A minibinder against a Xanthomonas campestris DUF6984 family protein

The starting design was a 71-residue helical minibinder that lay across several strands and neighbouring loops of its target, a DUF6984 family protein from Xanthomonas campestris. All structures and outcomes here were computed by comparing predicted interfaces, and none was measured.

Target sequence: MNMRALYEFEKNLIDRVAESISGEAGVQLRLDARAASAVDCYSDYSKVSFIIDGYERPLYRGQRQFPAEIRAFDSDEEELTLNLYGDSNGRLFELEVIRWGGGQVISPRWDSLSIF

Starting binder: DEFQRELKKLLQAAWPAIKQSGHPRQEEALQMLKEAGARANQLQNEGVSKEEILRSVFESFEEIIELLRQN

Predicted complex (target, then binder):
Amino acid sequence: MNMRALYEFEKNLIDRVAESISGEAGVQLRLDARAASAVDCYSDYSKVSFIIDGYERPLYRGQRQFPAEIRAFDSDEEELTLNLYGDSNGRLFELEVIRWGGGQVISPRWDSLSIF
Amino acid sequence: DEFQRELKKLLQAAWPAIKQSGHPRQEEALQMLKEAGARANQLQNEGVSKEEILRSVFESFEEIIELLRQN
């Protein structure tokens, strides 16, 4: 298992999503991001799993999208949907990049990232 | 165009709902959804009517729903 530190754009994305969440859930998401390592699940950047130091993750019972609509553009200008997910306890779980036009994610332009 | 944008929104809403289900075959369902989107795009490039494209997507949704009913 090849764990890595979060990229700066990942930290920024999670922080911006957390800003939109009031109360303890937003605070927890920011704490999770500071304690997390990332695992790239595929050779394209289509799925990133997070491992939170000191957190024993429950048995998988589905995942819930944090309330943010995230868009970016790939290097060929194809639109990408990004979904950030928590586990059943609301803890940082997965970042997913979906390329609806088909094919693998090529090379996202992270300066094109928009969060709504 | 407007139709392609609305179709993308429909697919985008279905995706996280499948992942929230926690179904053991959710990866299969997600693949079916992605294939439905690719097929819809191909049909649009071939000049197929909007009604026929929507019918194709709806048939895929029915298959996905049936698969996810089977626990």

The binder's first helix made most of the contacts. Its Lys8, Leu11, Gln12 and Trp15 gathered around target Trp100, while its Lys19 formed salt bridges with target Glu94 and Glu96. The second helix reached target Lys47 and Tyr60. Throughout, residues numbered up to 41 are the binder's, and those from 47 upward are the target's. Each round mutated the incumbent, the best design so far.

Round 1 made W15Y, replacing a tryptophan that hydrogen-bonded to target Glu96 and rested against Ile98 and Trp100. The modelled interface improved, and the mutation was kept. Tyrosine preserved those contacts, while binder Leu33 reached Trp100 and Gln12 moved its hydrogen bond from Thr81 to Asn83. The smaller ring may have let the helices settle differently.

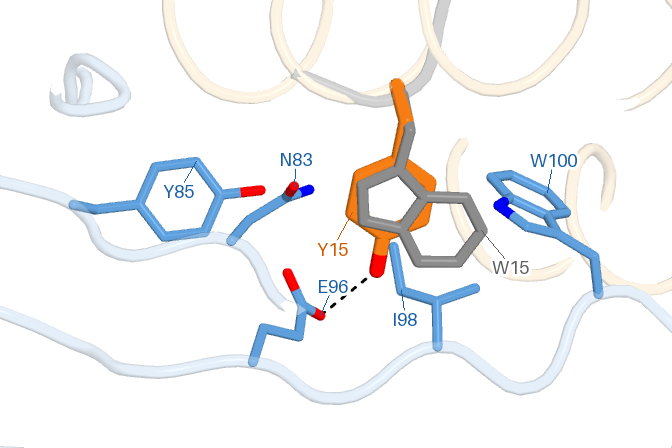
W15Y is shown near target Glu96, Ile98 and Trp100, with the old side chain gray, the new one orange and target residues blue. Only one of the repeated predictions is pictured each time, with dashes for its possible hydrogen bonds; the text follows the consensus of the predictions, so the two can differ.

Round 2 combined G22E and E27L. Gly22, in a binder loop, grazed target Tyr60, Arg61 and Gly62, and Glu27 paired with Lys47. Computed binding went down sharply, and both mutations were dropped. Glu22 gained a salt bridge to Arg61, but Leu27 made no lasting contact, and binder Lys19 and Gln20 lost their backbone hydrogen bonds to Gln63. Losing either the flexible glycine or the charge pair could have been responsible.

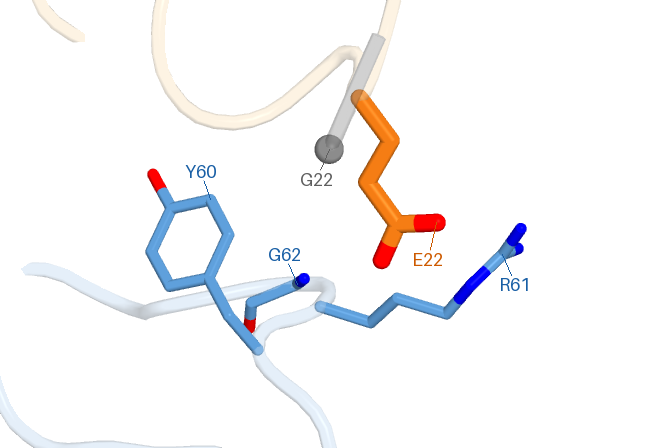
G22E is shown beside target Tyr60, Arg61 and Gly62.

Round 3 introduced Q12N and Y15H. Gln12 touched target Thr81 and Asn83, and Tyr15 touched Glu96, Ile98 and Trp100. The pair was predicted to be advantageous and entered the incumbent. Asn12 kept its partners and added Trp100, while His15 traded the Glu96 hydrogen bond for bonds to Asn83 and Tyr85. Compact polar side chains seemed to suit these strands, though neither mutation could be credited alone.

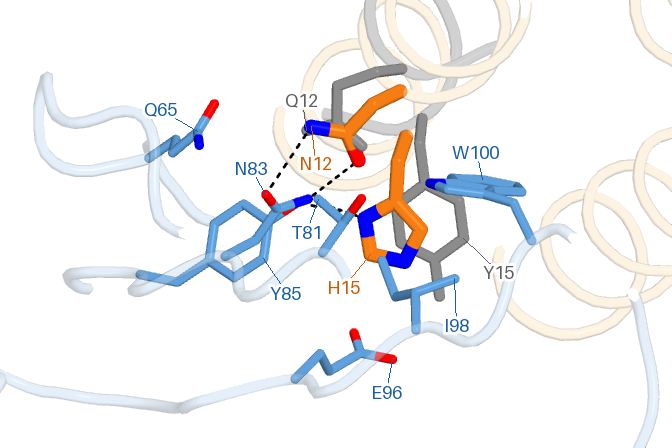
Q12N and Y15H are shown among target Thr81, Asn83, Tyr85, Glu96 and Trp100.

Round 4 tried L11N and Q20N. Leu11 leaned on target Trp100, and Gln20 lay against Arg64 with its backbone bonded to Gln63. The modelled interface deteriorated, so the incumbent stayed. Asn11 still touched Trp100, and Asn20 exchanged the backbone bond for a hydrogen bond to Arg64. A polar amide was plausibly a poorer neighbour for the tryptophan ring than leucine, but the two effects were not separated.

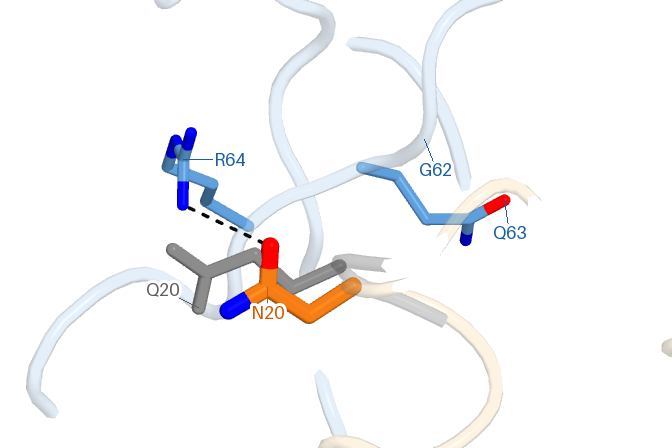
Q20N is shown with target Gly62, Gln63 and Arg64.

Round 5 made P16V in the first helix, where proline touched target Gln65 and Tyr85. Computed binding went up, and valine was carried forward. It touched only Gln65, and His15 now bonded to Glu96 instead of Asn83 and Tyr85. Further along, binder Arg5 met Arg71, Lys8 bonded to the Glu79 backbone, and Lys9 paired with Glu69. Proline cannot donate a helical hydrogen bond, so replacing it may have reseated the helix.

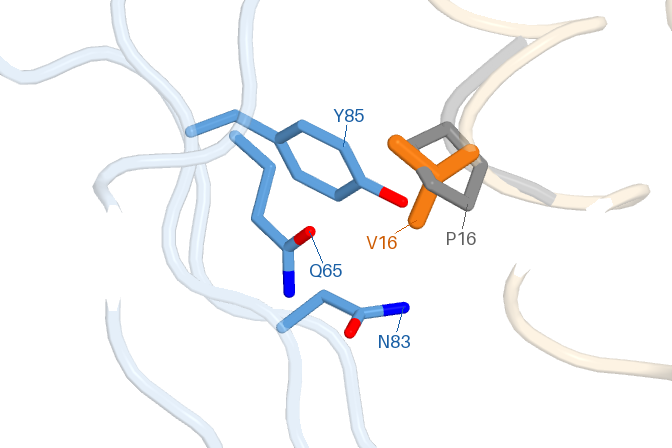
P16V is shown near target Gln65, Asn83 and Tyr85.

Round 6 paired R5Q with N41M. Arg5 formed a salt bridge with target Glu79 but lay against the like-charged Arg71, and Asn41 bonded to the Gly101 backbone. The mutations were predicted to be tolerated, without displacing the incumbent. Gln5 barely reached the target, and Met41 rested on Trp100 and Gly101. New packing and less repulsion may have offset the lost polar bonds.

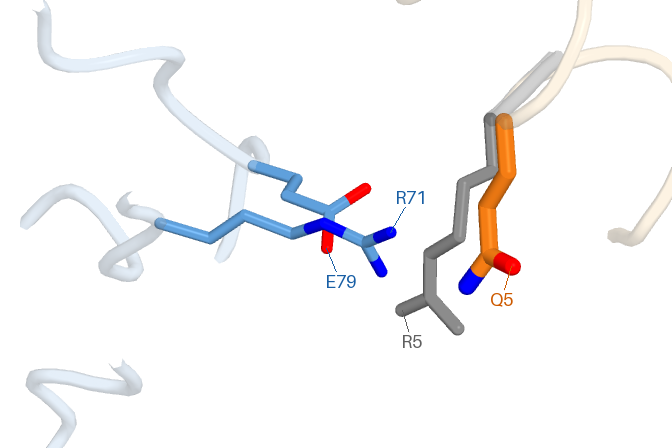
R5Q is shown beside target Arg71 and Glu79.

Round 7 brought H15D and V16I. His15 contacted target Glu96, Ile98 and Trp100, and Val16 contacted Gln65. Computed binding held level, and neither mutation was kept. Asp15 bonded to Tyr85 and still touched Trp100, but placed a negative charge near Glu96, while Ile16 extended to Asn83. The gains may have balanced the repulsion.

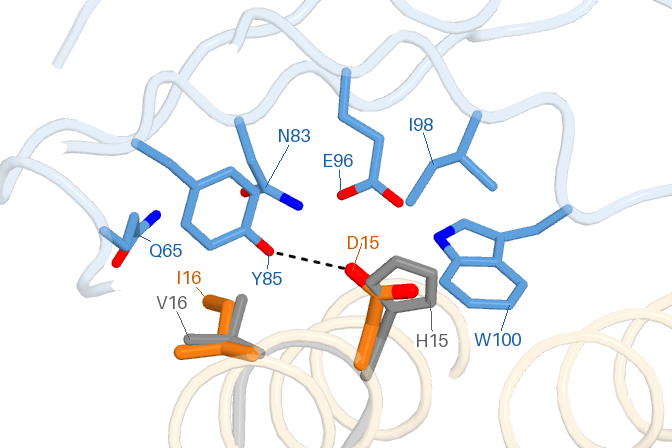
H15D and V16I are shown with target Gln65, Asn83, Tyr85, Glu96 and Trp100.

Round 8 combined R5K and L11F. Arg5 touched target Arg71 and Glu79, and Leu11 touched Trp100. This pair was predicted to be damaging and was discarded. Lys5 found no stable partner, and although Phe11 met Trp100, binder Leu33 no longer did. The Lys9 salt bridge also disappeared. The bulkier ring may have crowded the space around Trp100, though Lys5 could have contributed.

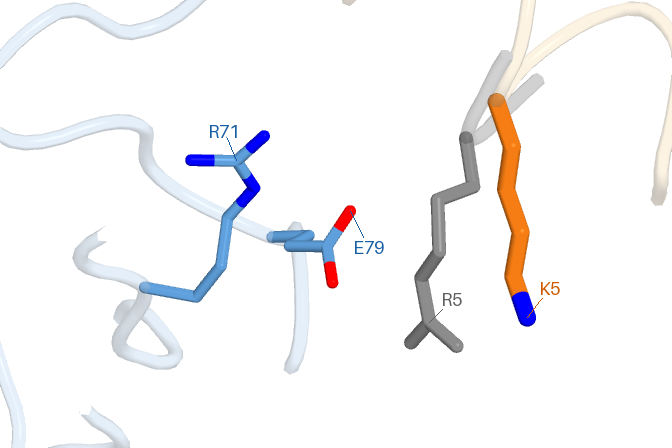
R5K is shown near target Arg71 and Glu79.

Round 9 made A38F in the second helix, where the alanine backbone bonded to that of target Trp100. The modelled interface fared about the same, and alanine stayed. Phe38 only brushed Gly101 and Gly102, and binder Lys34 lost its packing. The added ring apparently found no pocket to fill.

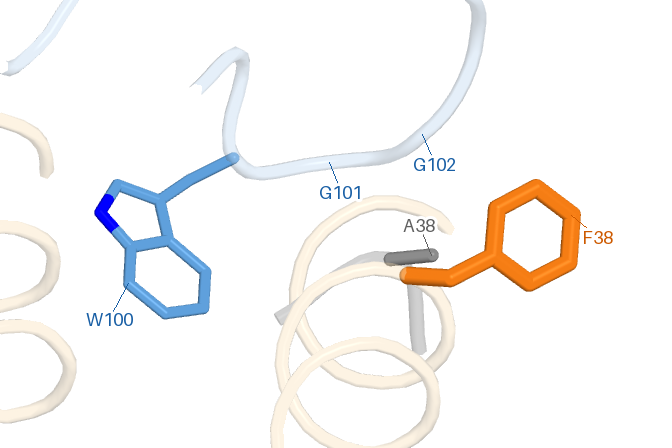
A38F is shown beside target Trp100, Gly101 and Gly102.

Round 10 tried K8L. Lys8 paired with target Glu78, bonded to the Glu79 backbone and lay along Trp100. Leucine was predicted to be tolerated but was not adopted. It packed against Glu79 and Trp100, suggesting that nonpolar contact could stand in for the lysine's polar bonds.

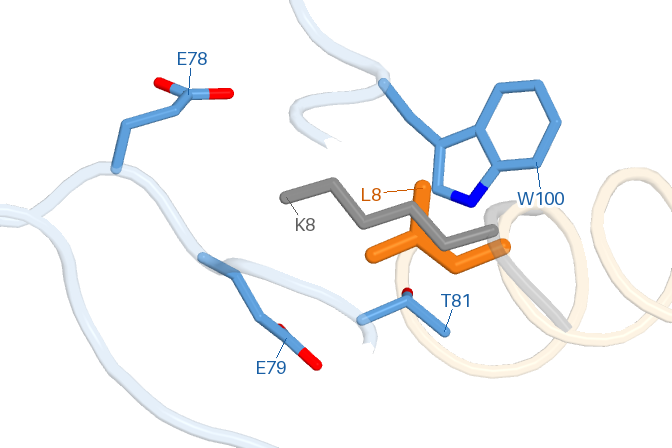
K8L is shown among target Glu78, Glu79, Thr81 and Trp100.

Round 11 introduced V16Q and K19L. Val16 touched target Gln65, while Lys19 bridged to Glu94 and Glu96, bonded to Tyr60 and Gln63, and rested on Tyr85. Computed binding went down, leaving the incumbent in place. Gln16 gained a hydrogen bond to Tyr85, and Leu19 retained Gln63 and Tyr85 but lost Tyr60 and both glutamates. Leaving those acids without a polar partner was a likely cost, though it was not isolated.

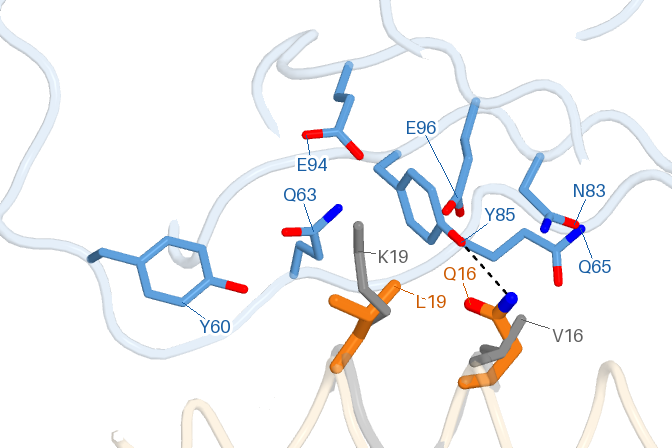
V16Q and K19L are shown with target Gln63, Gln65, Tyr85, Glu94 and Glu96.

Round 12 made K19Y alone, replacing the lysine that paired with target Glu94 and Glu96 and sat near the positive Lys47. Computed binding was essentially unchanged, and lysine stayed. Tyr19 packed against Gln63, Tyr85 and both glutamates, and hydrogen-bonded to Glu94. A neutral hydrogen-bond donor with broad packing could apparently substitute for the charge.

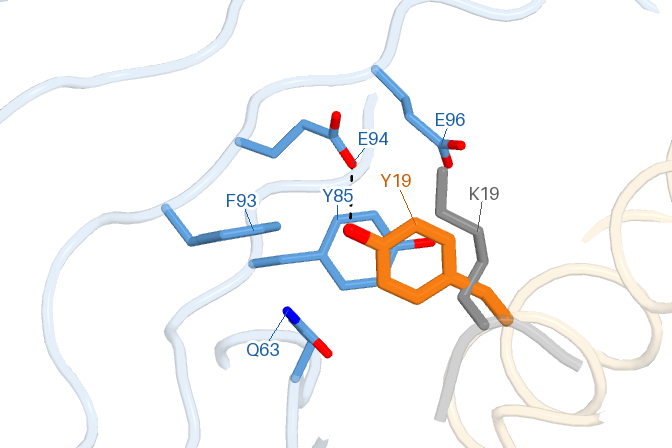
K19Y is shown near target Gln63, Tyr85, Glu94 and Glu96.

Round 13 tried K9R at a lysine that formed a salt bridge with target Glu69. The modelled interface neither improved nor deteriorated, so the incumbent stood. Arg9 kept the bridge but came close to Arg71, and probably offered nothing beyond the charge already there.

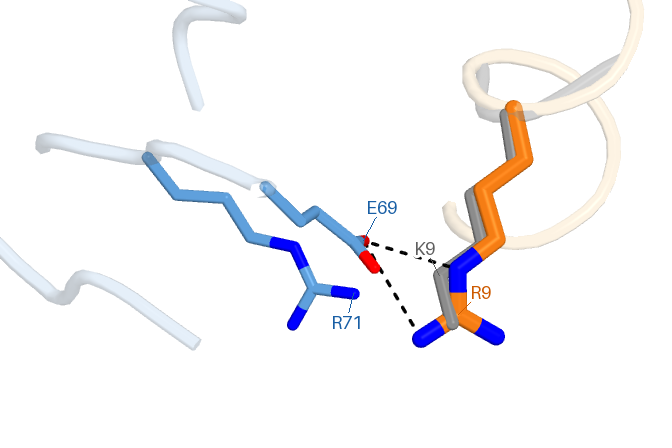
K9R is shown beside target Glu69 and Arg71.

Round 14 made H15W, restoring the starting residue where histidine bonded to target Glu96 and touched Ile98 and Trp100. The reversal was predicted to be tolerated, and histidine was retained. Tryptophan made the same contacts. Since replacing it had helped in round 1, the preference here probably depended on neighbouring binder positions 12 and 16, both since mutated.

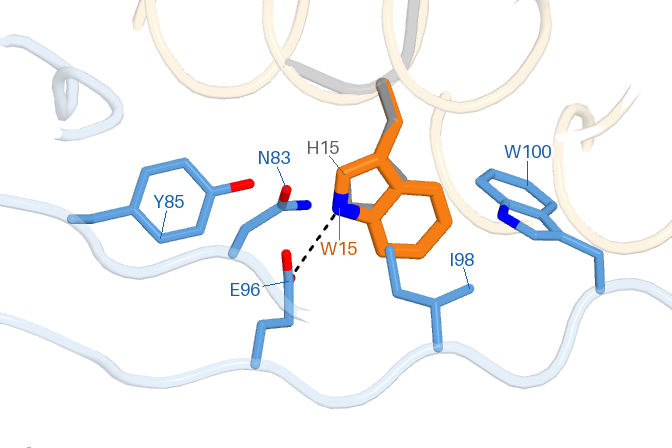
H15W is shown among target Glu96, Ile98 and Trp100.

Round 15 applied R5N to the arginine beside target Arg71 and Glu79. Computed binding stayed about the same, and the mutation was set aside. Asn5 scarcely reached Glu79, which paired with binder Lys8 instead, while Lys9 lost Glu69 and Glu27 regained Lys47. These salt bridges seemed able to trade off against one another.

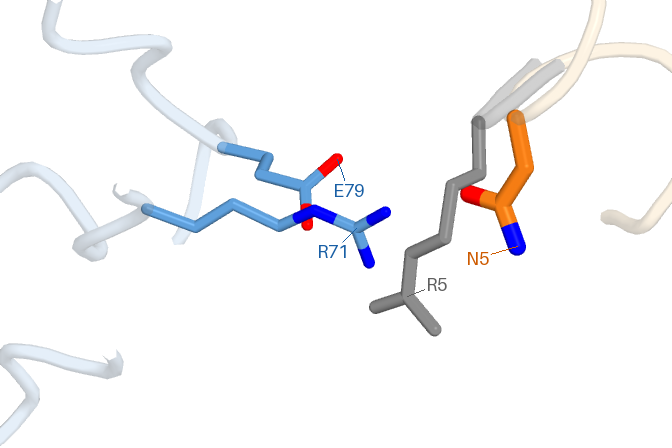
R5N is shown with target Arg71 and Glu79.

Round 16 made K34S, shortening a second-helix lysine that lay on target Ile98 and Trp100. Serine was predicted to be tolerated, though it was not carried forward. It held no persistent contact with the target, which suggested that the lysine's packing contributed little.

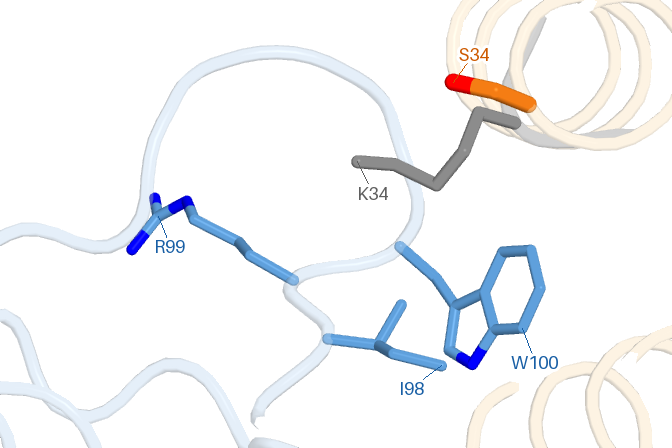
K34S is shown near target Ile98, Arg99 and Trp100.

Round 17 tried Q20M. Gln20 rested on target Arg64 and shared a backbone hydrogen bond with Gln63. The modelled interface held steady, as did the incumbent. Met20 only skimmed the loop from Arg61 to Gln63, so the glutamine's contacts appeared dispensable. That cast more suspicion on L11N in round 4.

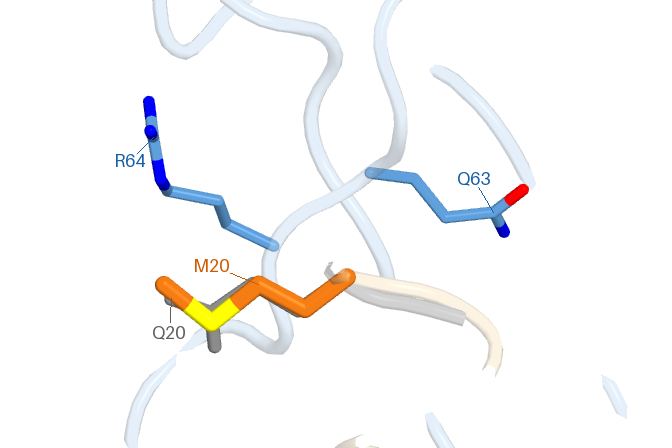
Q20M is shown beside target Gln63 and Arg64.

Round 18 combined K19H and N41S. Lys19 paired with target Glu94 and Glu96, and Asn41 bonded to the Gly101 backbone. Computed binding showed no clear change, and neither mutation was adopted. His19 hydrogen-bonded to Glu94 and touched Gln63 and Tyr85, while Ser41 touched Gly101 without the bond. As with tyrosine, a polar link to Glu94 may have sufficed.

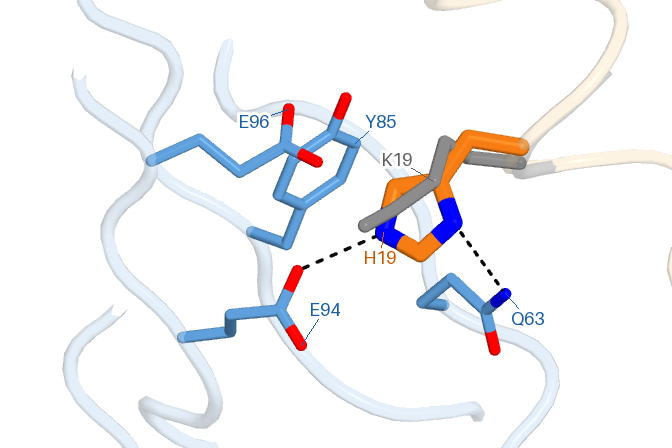
K19H is shown with target Gln63, Tyr85, Glu94 and Glu96.

The best design was the incumbent from round 5, which differed from the start by Q12N, W15H and P16V. Its interface was modelled with confidence, and its predicted binding was far better than that of the starting design.

Final binder: DEFQRELKKLLNAAHVAIKQSGHPRQEEALQMLKEAGARANQLQNEGVSKEEILRSVFESFEEIIELLRQN

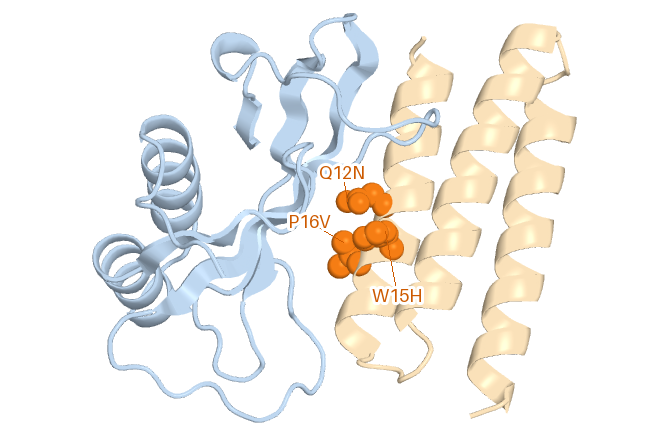
The final complex is shown with the target pale blue, the binder pale orange and the side chains of Q12N, W15H and P16V as orange spheres.

The predictions favored a binder whose first helix lay along the target's strands and surrounded Trp100 using positions 8, 11, 12 and 15. Position 8 accepted lysine or leucine, both offering a nonpolar stretch. Leucine was the safest choice at 11, although its polar and aromatic replacements were tested only in pairs. Asparagine at 12 with histidine at 15 suited the polar strand surface, and tryptophan, another ring able to bond to Glu96, served about as well at 15. Position 16 favored valine over proline. At 19, the predictions favored a side chain able to bond to target Glu94, whether lysine, tyrosine or histidine.

Binder positions 5, 9, 20, 34, 38 and 41 each accepted some substitution without predicted gain. The changes to avoid, all inferred from paired mutations, were a polar or bulky residue at 11, a purely nonpolar one at 19, and replacing the loop glycine at 22 together with the glutamate at 27.